# Nanobody replacements against a Pelagibacter anti-sigma factor antagonist

The target is an anti-sigma factor antagonist from Pelagibacter.

Target sequence: MSYPEKTENDVLIITANGEIDLENSGGLREQIASALDANTAVSIIMSDVAYIDSSGVAALIESKQRAGEGGKEFKIIKPSEAVLSVIKLAKLDSFFDIEN

Starting nanobody, numbered sequentially rather than by an antibody scheme: QVQLVESGGGLVQAGGSLRLSCAASGNILSDNVMGWYRQTPGSQRELVATIVNFRTSKAGNTNYVDSVKGRFTISGDNAKNTVYLQMSSLKPEDTAVYYCNLVLLDGRSGDIYEYWGQGTQVTVSS

Predicted starting complex, target first:
């Protein structure tokens, strides 16, 4: 729907960018859900994400939970300093599968 | 404003059990992370266990520090806005002040709020 996708080694990779807030977190949630429906492993690259708020974090939480319920993998790859800072503030750094 | 009230701490012999409770007062209809941390004098506050409460998911995801896996269990009661820590096979090394933590993800404002309880002492004697 919104962010570029690429399949590599049976992993569907979404490359996010810009600001993730209430205006677009719903779209991100739907994009990841669709990717998880069609794939066993989904990763999101967040190196170009300049800002994320609680609505964006909620979309990531829901994605991780959906993956777990389906026996599938969801990873956050190379989160920007902004993204990592918010994840740590939210006490979710052990909850997510983060690859730097 | 949310207030967290811990209970259940105390003195127990090694090998014993305790159940800690943390009740959140106020309105916590948002997605949240609750957890238990512990601190001994001269050390930093250490994660013990967390539970992620997402309103649309039936199963809360839990995480534990390695030293308590298999001995401690975190659970929640969303109807009571309460989180529990069941501690079994207690060791003198578990002696600490245990703090409840709540993080609220307010999807309306985009804000993240953090609250801490006052702490409850757990003392495990040999």

All structures and changes in binding here are computed predictions, not measurements.

## The CDR3 loop

Trial 1. The starting nanobody is the first template, meaning the best design so far. Can you predict the consequence of V103M for target engagement?

Result: Probably much weaker engagement. The binder's Val103 rests against target Ala90 and Lys91, whereas the methionine variant cannot be placed on the target with confidence. A short, branched side chain may fit where a longer, flexible one does not. Valine stays.

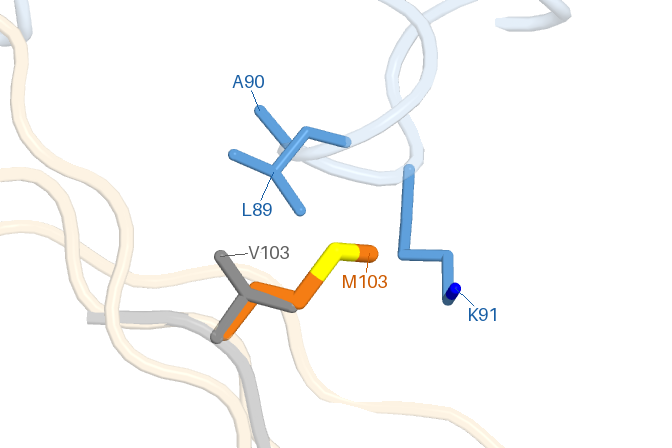
V103M overlaid on the template's pose, with the old side chain gray, the new one orange, and target Leu89, Ala90 and Lys91 blue. These views use one predicted model apiece and draw its polar contacts as dashes; the description keeps to bonds found in a majority of the models.

Trial 2. What is your verdict on L105Y: a help, a hindrance, or neither for binding?

Result: A large predicted hindrance. In the template, Leu105 lies against target Ser54; with tyrosine there, no reliable binding arrangement emerges. The rigid ring and its hydroxyl may be hard to accommodate, although there are no trustworthy new contacts to confirm this. The template is unchanged.

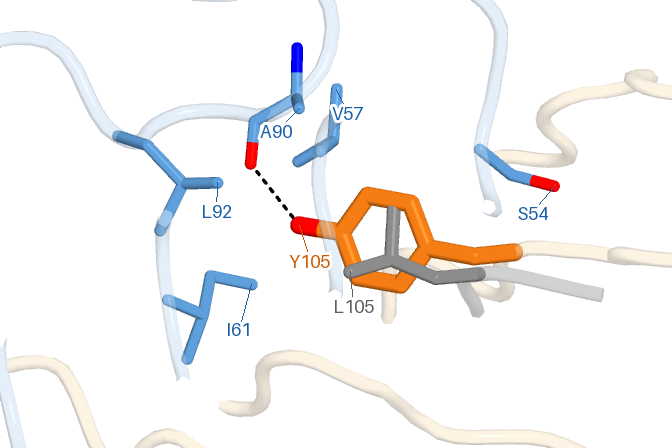
L105Y with target Ser54, Val57, Ile61, Ala90 and Leu92.

Trial 3. What does L105W do to affinity for the target?

Result: It sharply reduces predicted affinity. Tryptophan puts a double ring where leucine meets target Ser54, and the position of the nanobody again becomes uncertain. Together with the tyrosine trial, this suggests that the site suits an aliphatic side chain better than aromatic bulk. Leucine is retained.

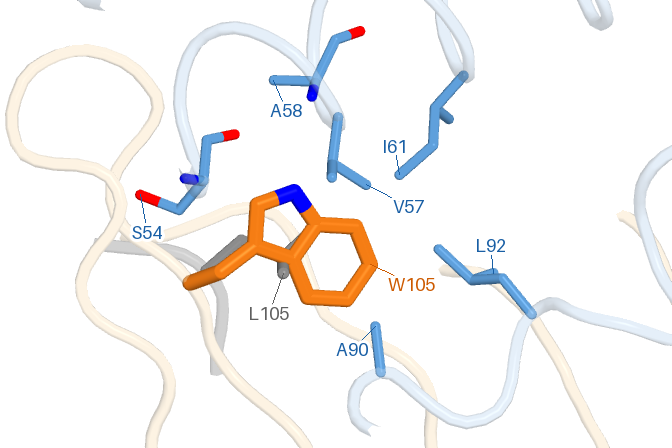
L105W superimposed on the template's pose, beside target Ser54, Val57, Ile61 and Leu92.

Trial 4. What consequence would you predict for target engagement from I112V?

Result: Probably weaker engagement. The binder's Ile112 reaches target Ser54, Leu89 and Ala90, while valine, one carbon smaller, keeps only Leu89. That carbon appears to let a single side chain span two helices of the target, so even this conservative replacement has a cost. Isoleucine stays.

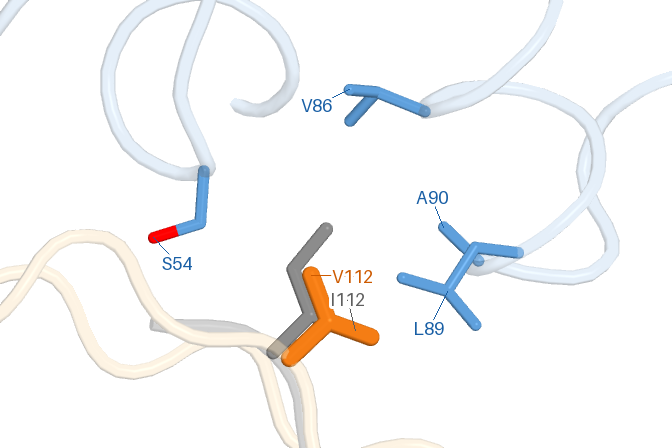
I112V among target Ser54, Val86, Leu89 and Ala90.

Trial 5. Is G110E a help, a hindrance, or neither for binding?

Result: A predicted hindrance. The binder's Gly110 hydrogen-bonds to target Ser54, including backbone to backbone, but glutamate makes no lasting contact. Elsewhere in the loop, Gly107 gains a backbone hydrogen bond to Ser54, Asp111 loses its own, and Ile112 parts from target Ala90. Glycine may permit a loop shape that a side chain disturbs, and it is kept.

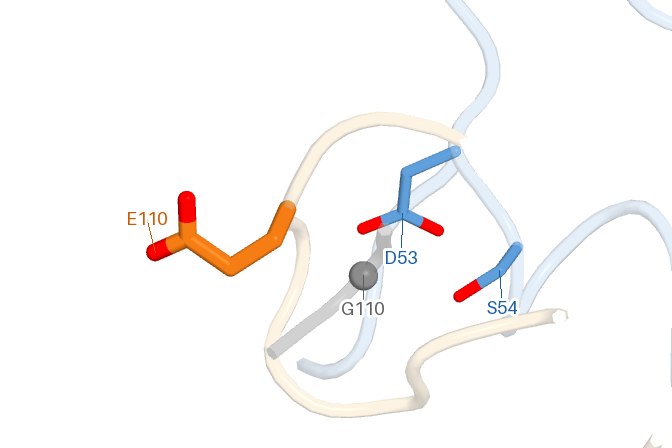
G110E next to target Asp53 and Ser54.

Trial 6. How does E114Y affect affinity for the target?

Result: Predicted affinity falls steeply. The binder's Glu114 forms a salt bridge with target Lys91, and the tyrosine variant yields no dependable pose. A neutral ring cannot supply the negative charge that complements lysine, which is a plausible cause of the loss. The template keeps glutamate.

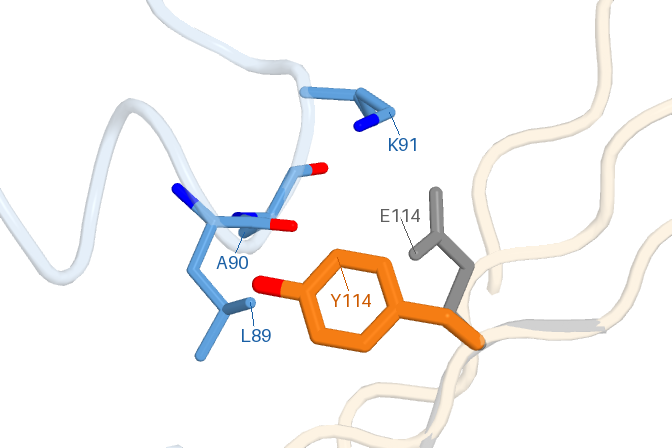
E114Y laid over the template's pose, with target Leu89, Ala90 and Lys91.

## CDR2 and CDR3 across the target's helices and loops

Trial 7. Can you predict what V52I, in CDR2, means for target engagement?

Result: Probably little change in engagement. The binder's Val52 touches target Phe95, and isoleucine extends that hydrophobic contact to target Ile61 and Leu92. Meanwhile, binder Ile112 loses its contact with target Ala90. The gain and loss may offset each other, a reason to look beyond the replaced residue. Valine remains.

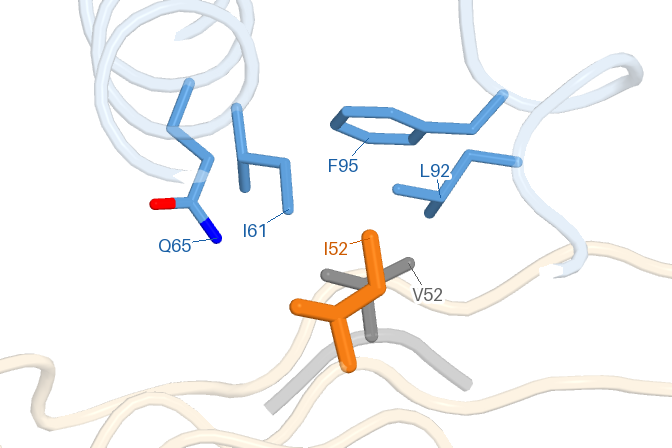
V52I with target Ile61, Gln65, Leu92 and Phe95.

Trial 8. How would you judge D111E, in CDR3: a help, a hindrance, or neither?

Result: A predicted help. The binder's Asp111 makes a backbone hydrogen bond to target Ser54, while glutamate only grazes that residue in this model. The replacement preserves the negative charge and lengthens the side chain, but the contacts do not explain the gain. D111E enters the template.

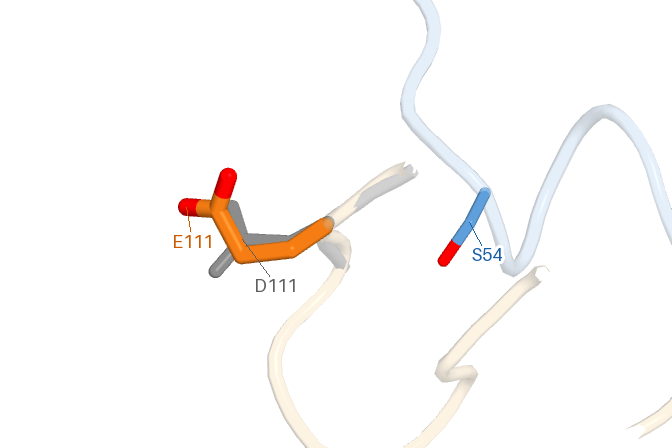
D111E beside target Ser54.

Trial 9. What does V103Q, in CDR3, do to affinity?

Result: It greatly reduces predicted affinity. Valine's packing against target Ala90 and Lys91 gives way to a complex that cannot be modelled reliably. Glutamine is polar and methionine is not, yet both fare badly, so their shared extra length or lack of branching near the backbone may be what matters. Valine stays.

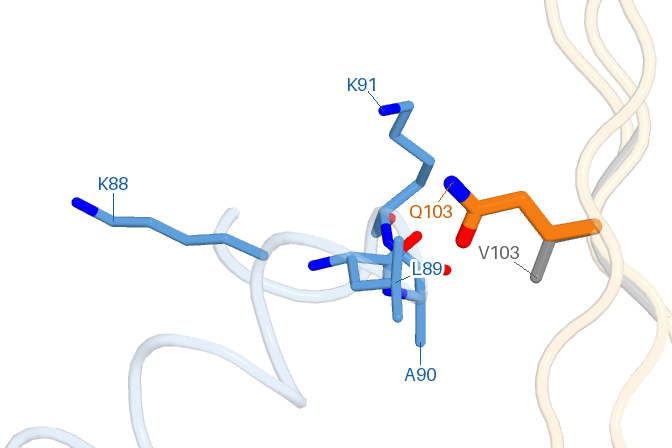
V103Q overlaid on the template's pose, near target Lys88, Leu89, Ala90 and Lys91.

Trial 10. What do you expect G107T, in CDR3, to mean for target engagement?

Result: Probably stronger engagement. The binder's Gly107 only brushes target Leu22, Ser54 and Ser55, whereas threonine settles against Ser55. A small, partly polar side chain seems well matched to this serine-bearing stretch of helix, offering surface that glycine lacks. G107T joins D111E in the template.

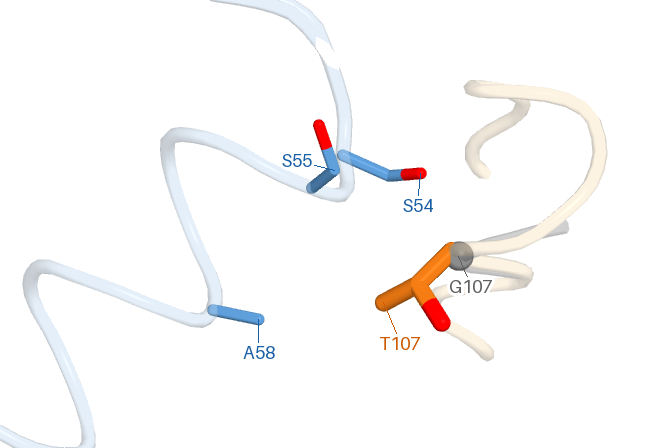
G107T with target Ser54, Ser55 and Ala58.

Trial 11. Would K58R, in CDR2, help binding, hinder it, or do neither?

Result: Neither, by prediction. Lysine and arginine are both positive, and neither holds a steady contact with the target from this position. The binder's Arg55 does gain a salt bridge to target Glu62, but with no clear overall benefit. The template keeps Lys58.

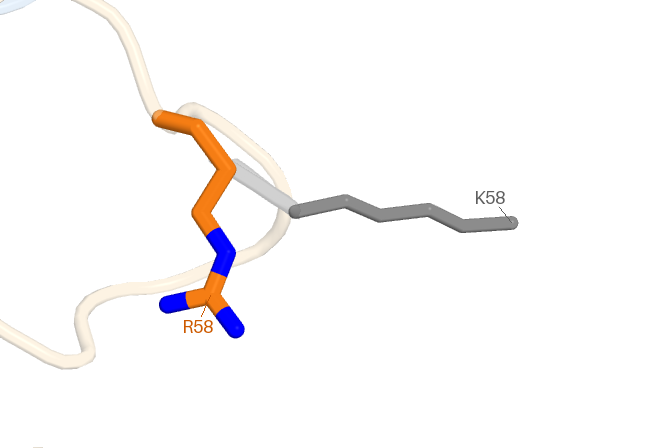
K58R with the earlier binder laid onto the new pose and no target residue near enough to draw.

## CDR3 and CDR1 around target Ser54 and Leu92

Trial 12. What happens to affinity with G110T?

Result: Predicted affinity drops sharply. Threonine leans on target Asp53 but gives up glycine's hydrogen bonds to target Ser54. The binder's Glu111 also loses a backbone hydrogen bond to Ser54 that it makes in the current template. As with glutamate at position 110, a side chain seems to disrupt the close backbone approach. Glycine stays.

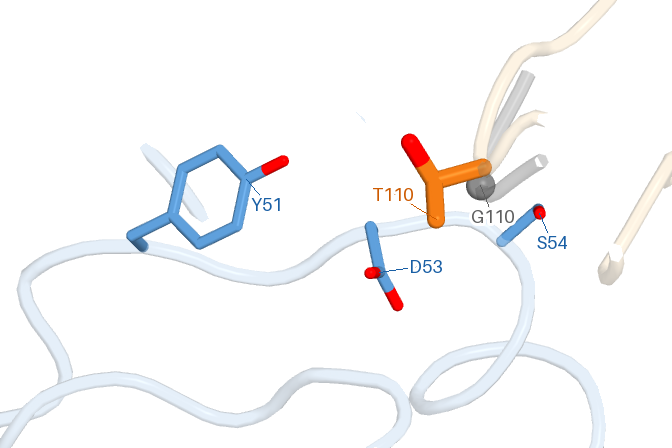
G110T alongside target Tyr51, Asp53 and Ser54.

Trial 13. Can you predict the effect of L105S on target engagement?

Result: Probably far weaker engagement. In this template Leu105 contacts target Ser54 and Val57; with serine, no convincing pose is found. Serine is small and polar, so excess bulk cannot explain every loss here. The position appears to need both moderate size and hydrophobic character. The replacement is dropped.

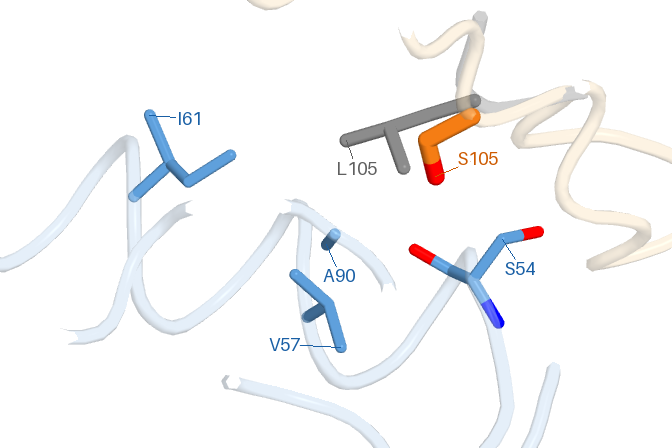
L105S superimposed on the template's pose, with target Ser54, Val57, Ile61 and Ala90.

Trial 14. On the template carrying D111E/G107T, is L105W a help, a hindrance, or neither?

Result: A large predicted hindrance again. Tryptophan keeps leucine's contact with target Ser54 and trades Val57 for Ile61 and Leu92. The binder's Val52 gains target Leu92, and its Phe54 gains target Phe95 but leaves Ala58 and Glu62. Binder Gly110 also loses a hydrogen bond to Ser54. The ring seems to make room by unsettling other contacts, and leucine is kept.

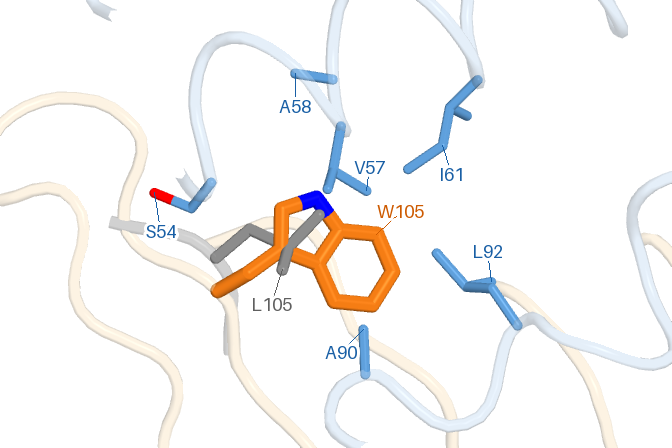
L105W among target Ser54, Val57, Ala58, Ile61, Ala90 and Leu92.

Trial 15. What does V33Y, in CDR1, do to affinity?

Result: It lowers predicted affinity greatly. The binder's Val33 sits against target Leu92. Tyrosine keeps that contact and adds target Lys91, against which binder Glu114 now packs too. However, binder Phe54 comes away from target Ala58 and Glu62, as in the preceding trial, suggesting that added bulk shifts the fit of CDR2. Valine remains.

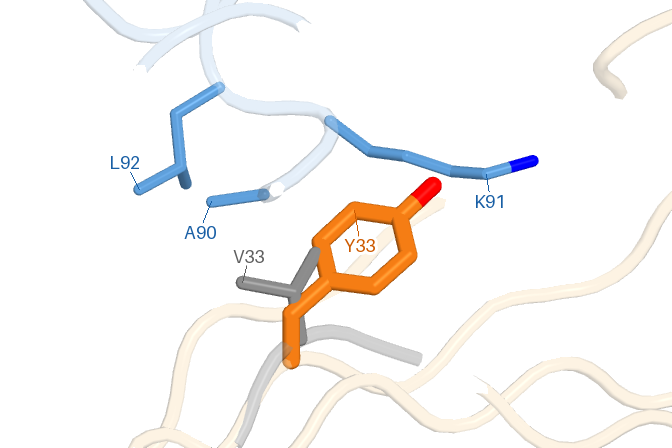
V33Y beside target Ala90, Lys91 and Leu92.

## The edge of the interface in CDR2

Trial 16. What consequence do you predict for target engagement from T56P?

Result: Probably no real change in engagement. Neither threonine nor proline at binder position 56 maintains contact with the target. Proline restricts the backbone and removes its amide hydrogen, which the loop appears to tolerate without benefit. The template is unchanged.

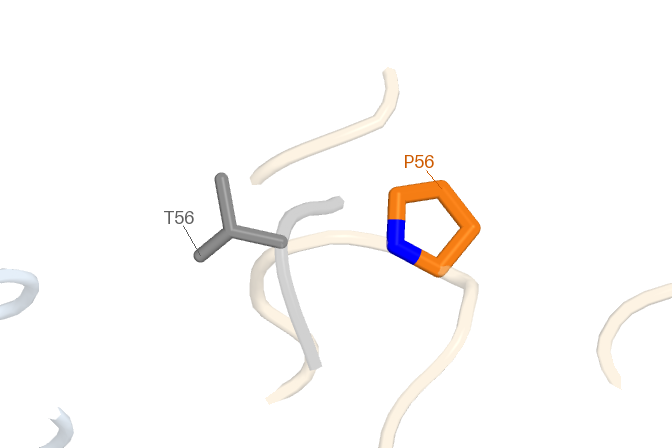
T56P with the earlier binder overlaid on the new pose and no target residue close enough to show.

Trial 17. What is your verdict on T56E: a help, a hindrance, or neither?

Result: A predicted help. Like threonine, glutamate has no persistent partner on the target, so direct contacts do not account for the improvement. Its negative charge might influence the loop or the neighbouring binder residue Arg55, but that is conjecture. T56E is carried forward.

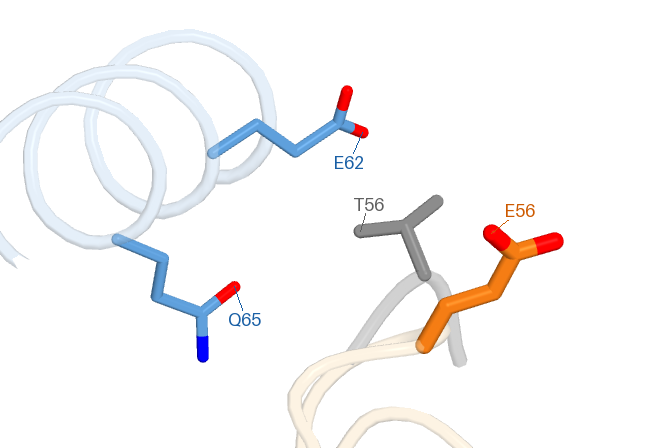
T56E with target Glu62 and Gln65.

## The whole interface

The best design carries T56E/G107T/D111E. It is predicted to bind far better than the starting nanobody, and its interface is modelled with confidence.

Final sequence: QVQLVESGGGLVQAGGSLRLSCAASGNILSDNVMGWYRQTPGSQRELVATIVNFRESKAGNTNYVDSVKGRFTISGDNAKNTVYLQMSSLKPEDTAVYYCNLVLLDTRSGEIYEYWGQGTQVTVSS

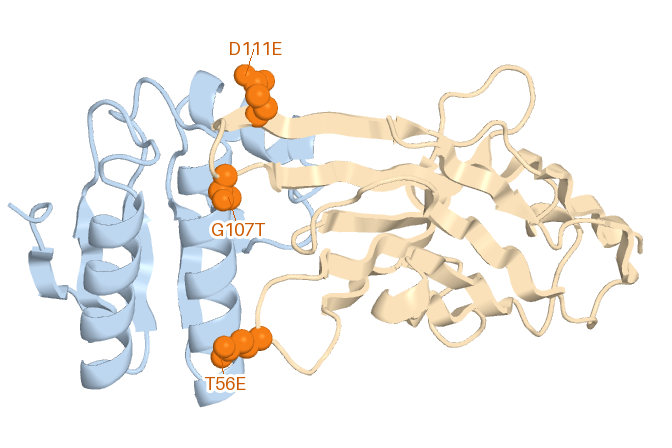
The final complex, with the target pale blue, the binder pale orange, and side chains that differ from the start as orange spheres.

The predictions favor a binder that holds target Ser54 through backbone hydrogen bonds from CDR3 positions 106, 110 and 111, with glycine at 110. Nearby, they favor threonine at 107 against target Ser55 and isoleucine at 112 spanning target Ser54, Leu89 and Ala90. Target Lys91 appears to want an acidic partner at binder position 114.

Modest aliphatic side chains suit the central binder positions: valine at 33 against target Leu92, valine at 103 against target Ala90 and Lys91, and valine or isoleucine at 52 against target Phe95. Leucine at 105 outperforms every alternative tried, though it is not among the final model's main contacts. In CDR2, Phe54 covers target Ala58, Ile61 and Gln65, and Arg55 pairs with target Glu62, but neither is tested by replacement. Glutamate is favored at binder positions 56 and 111 for reasons the contacts leave open.

On the binder, the predictions argue against aromatic rings at 33, 105 and 114, longer side chains at 103, smaller ones at 105 and 112, and adding a side chain at 110. They also caution against gaining local contacts at the expense of those the interface already has.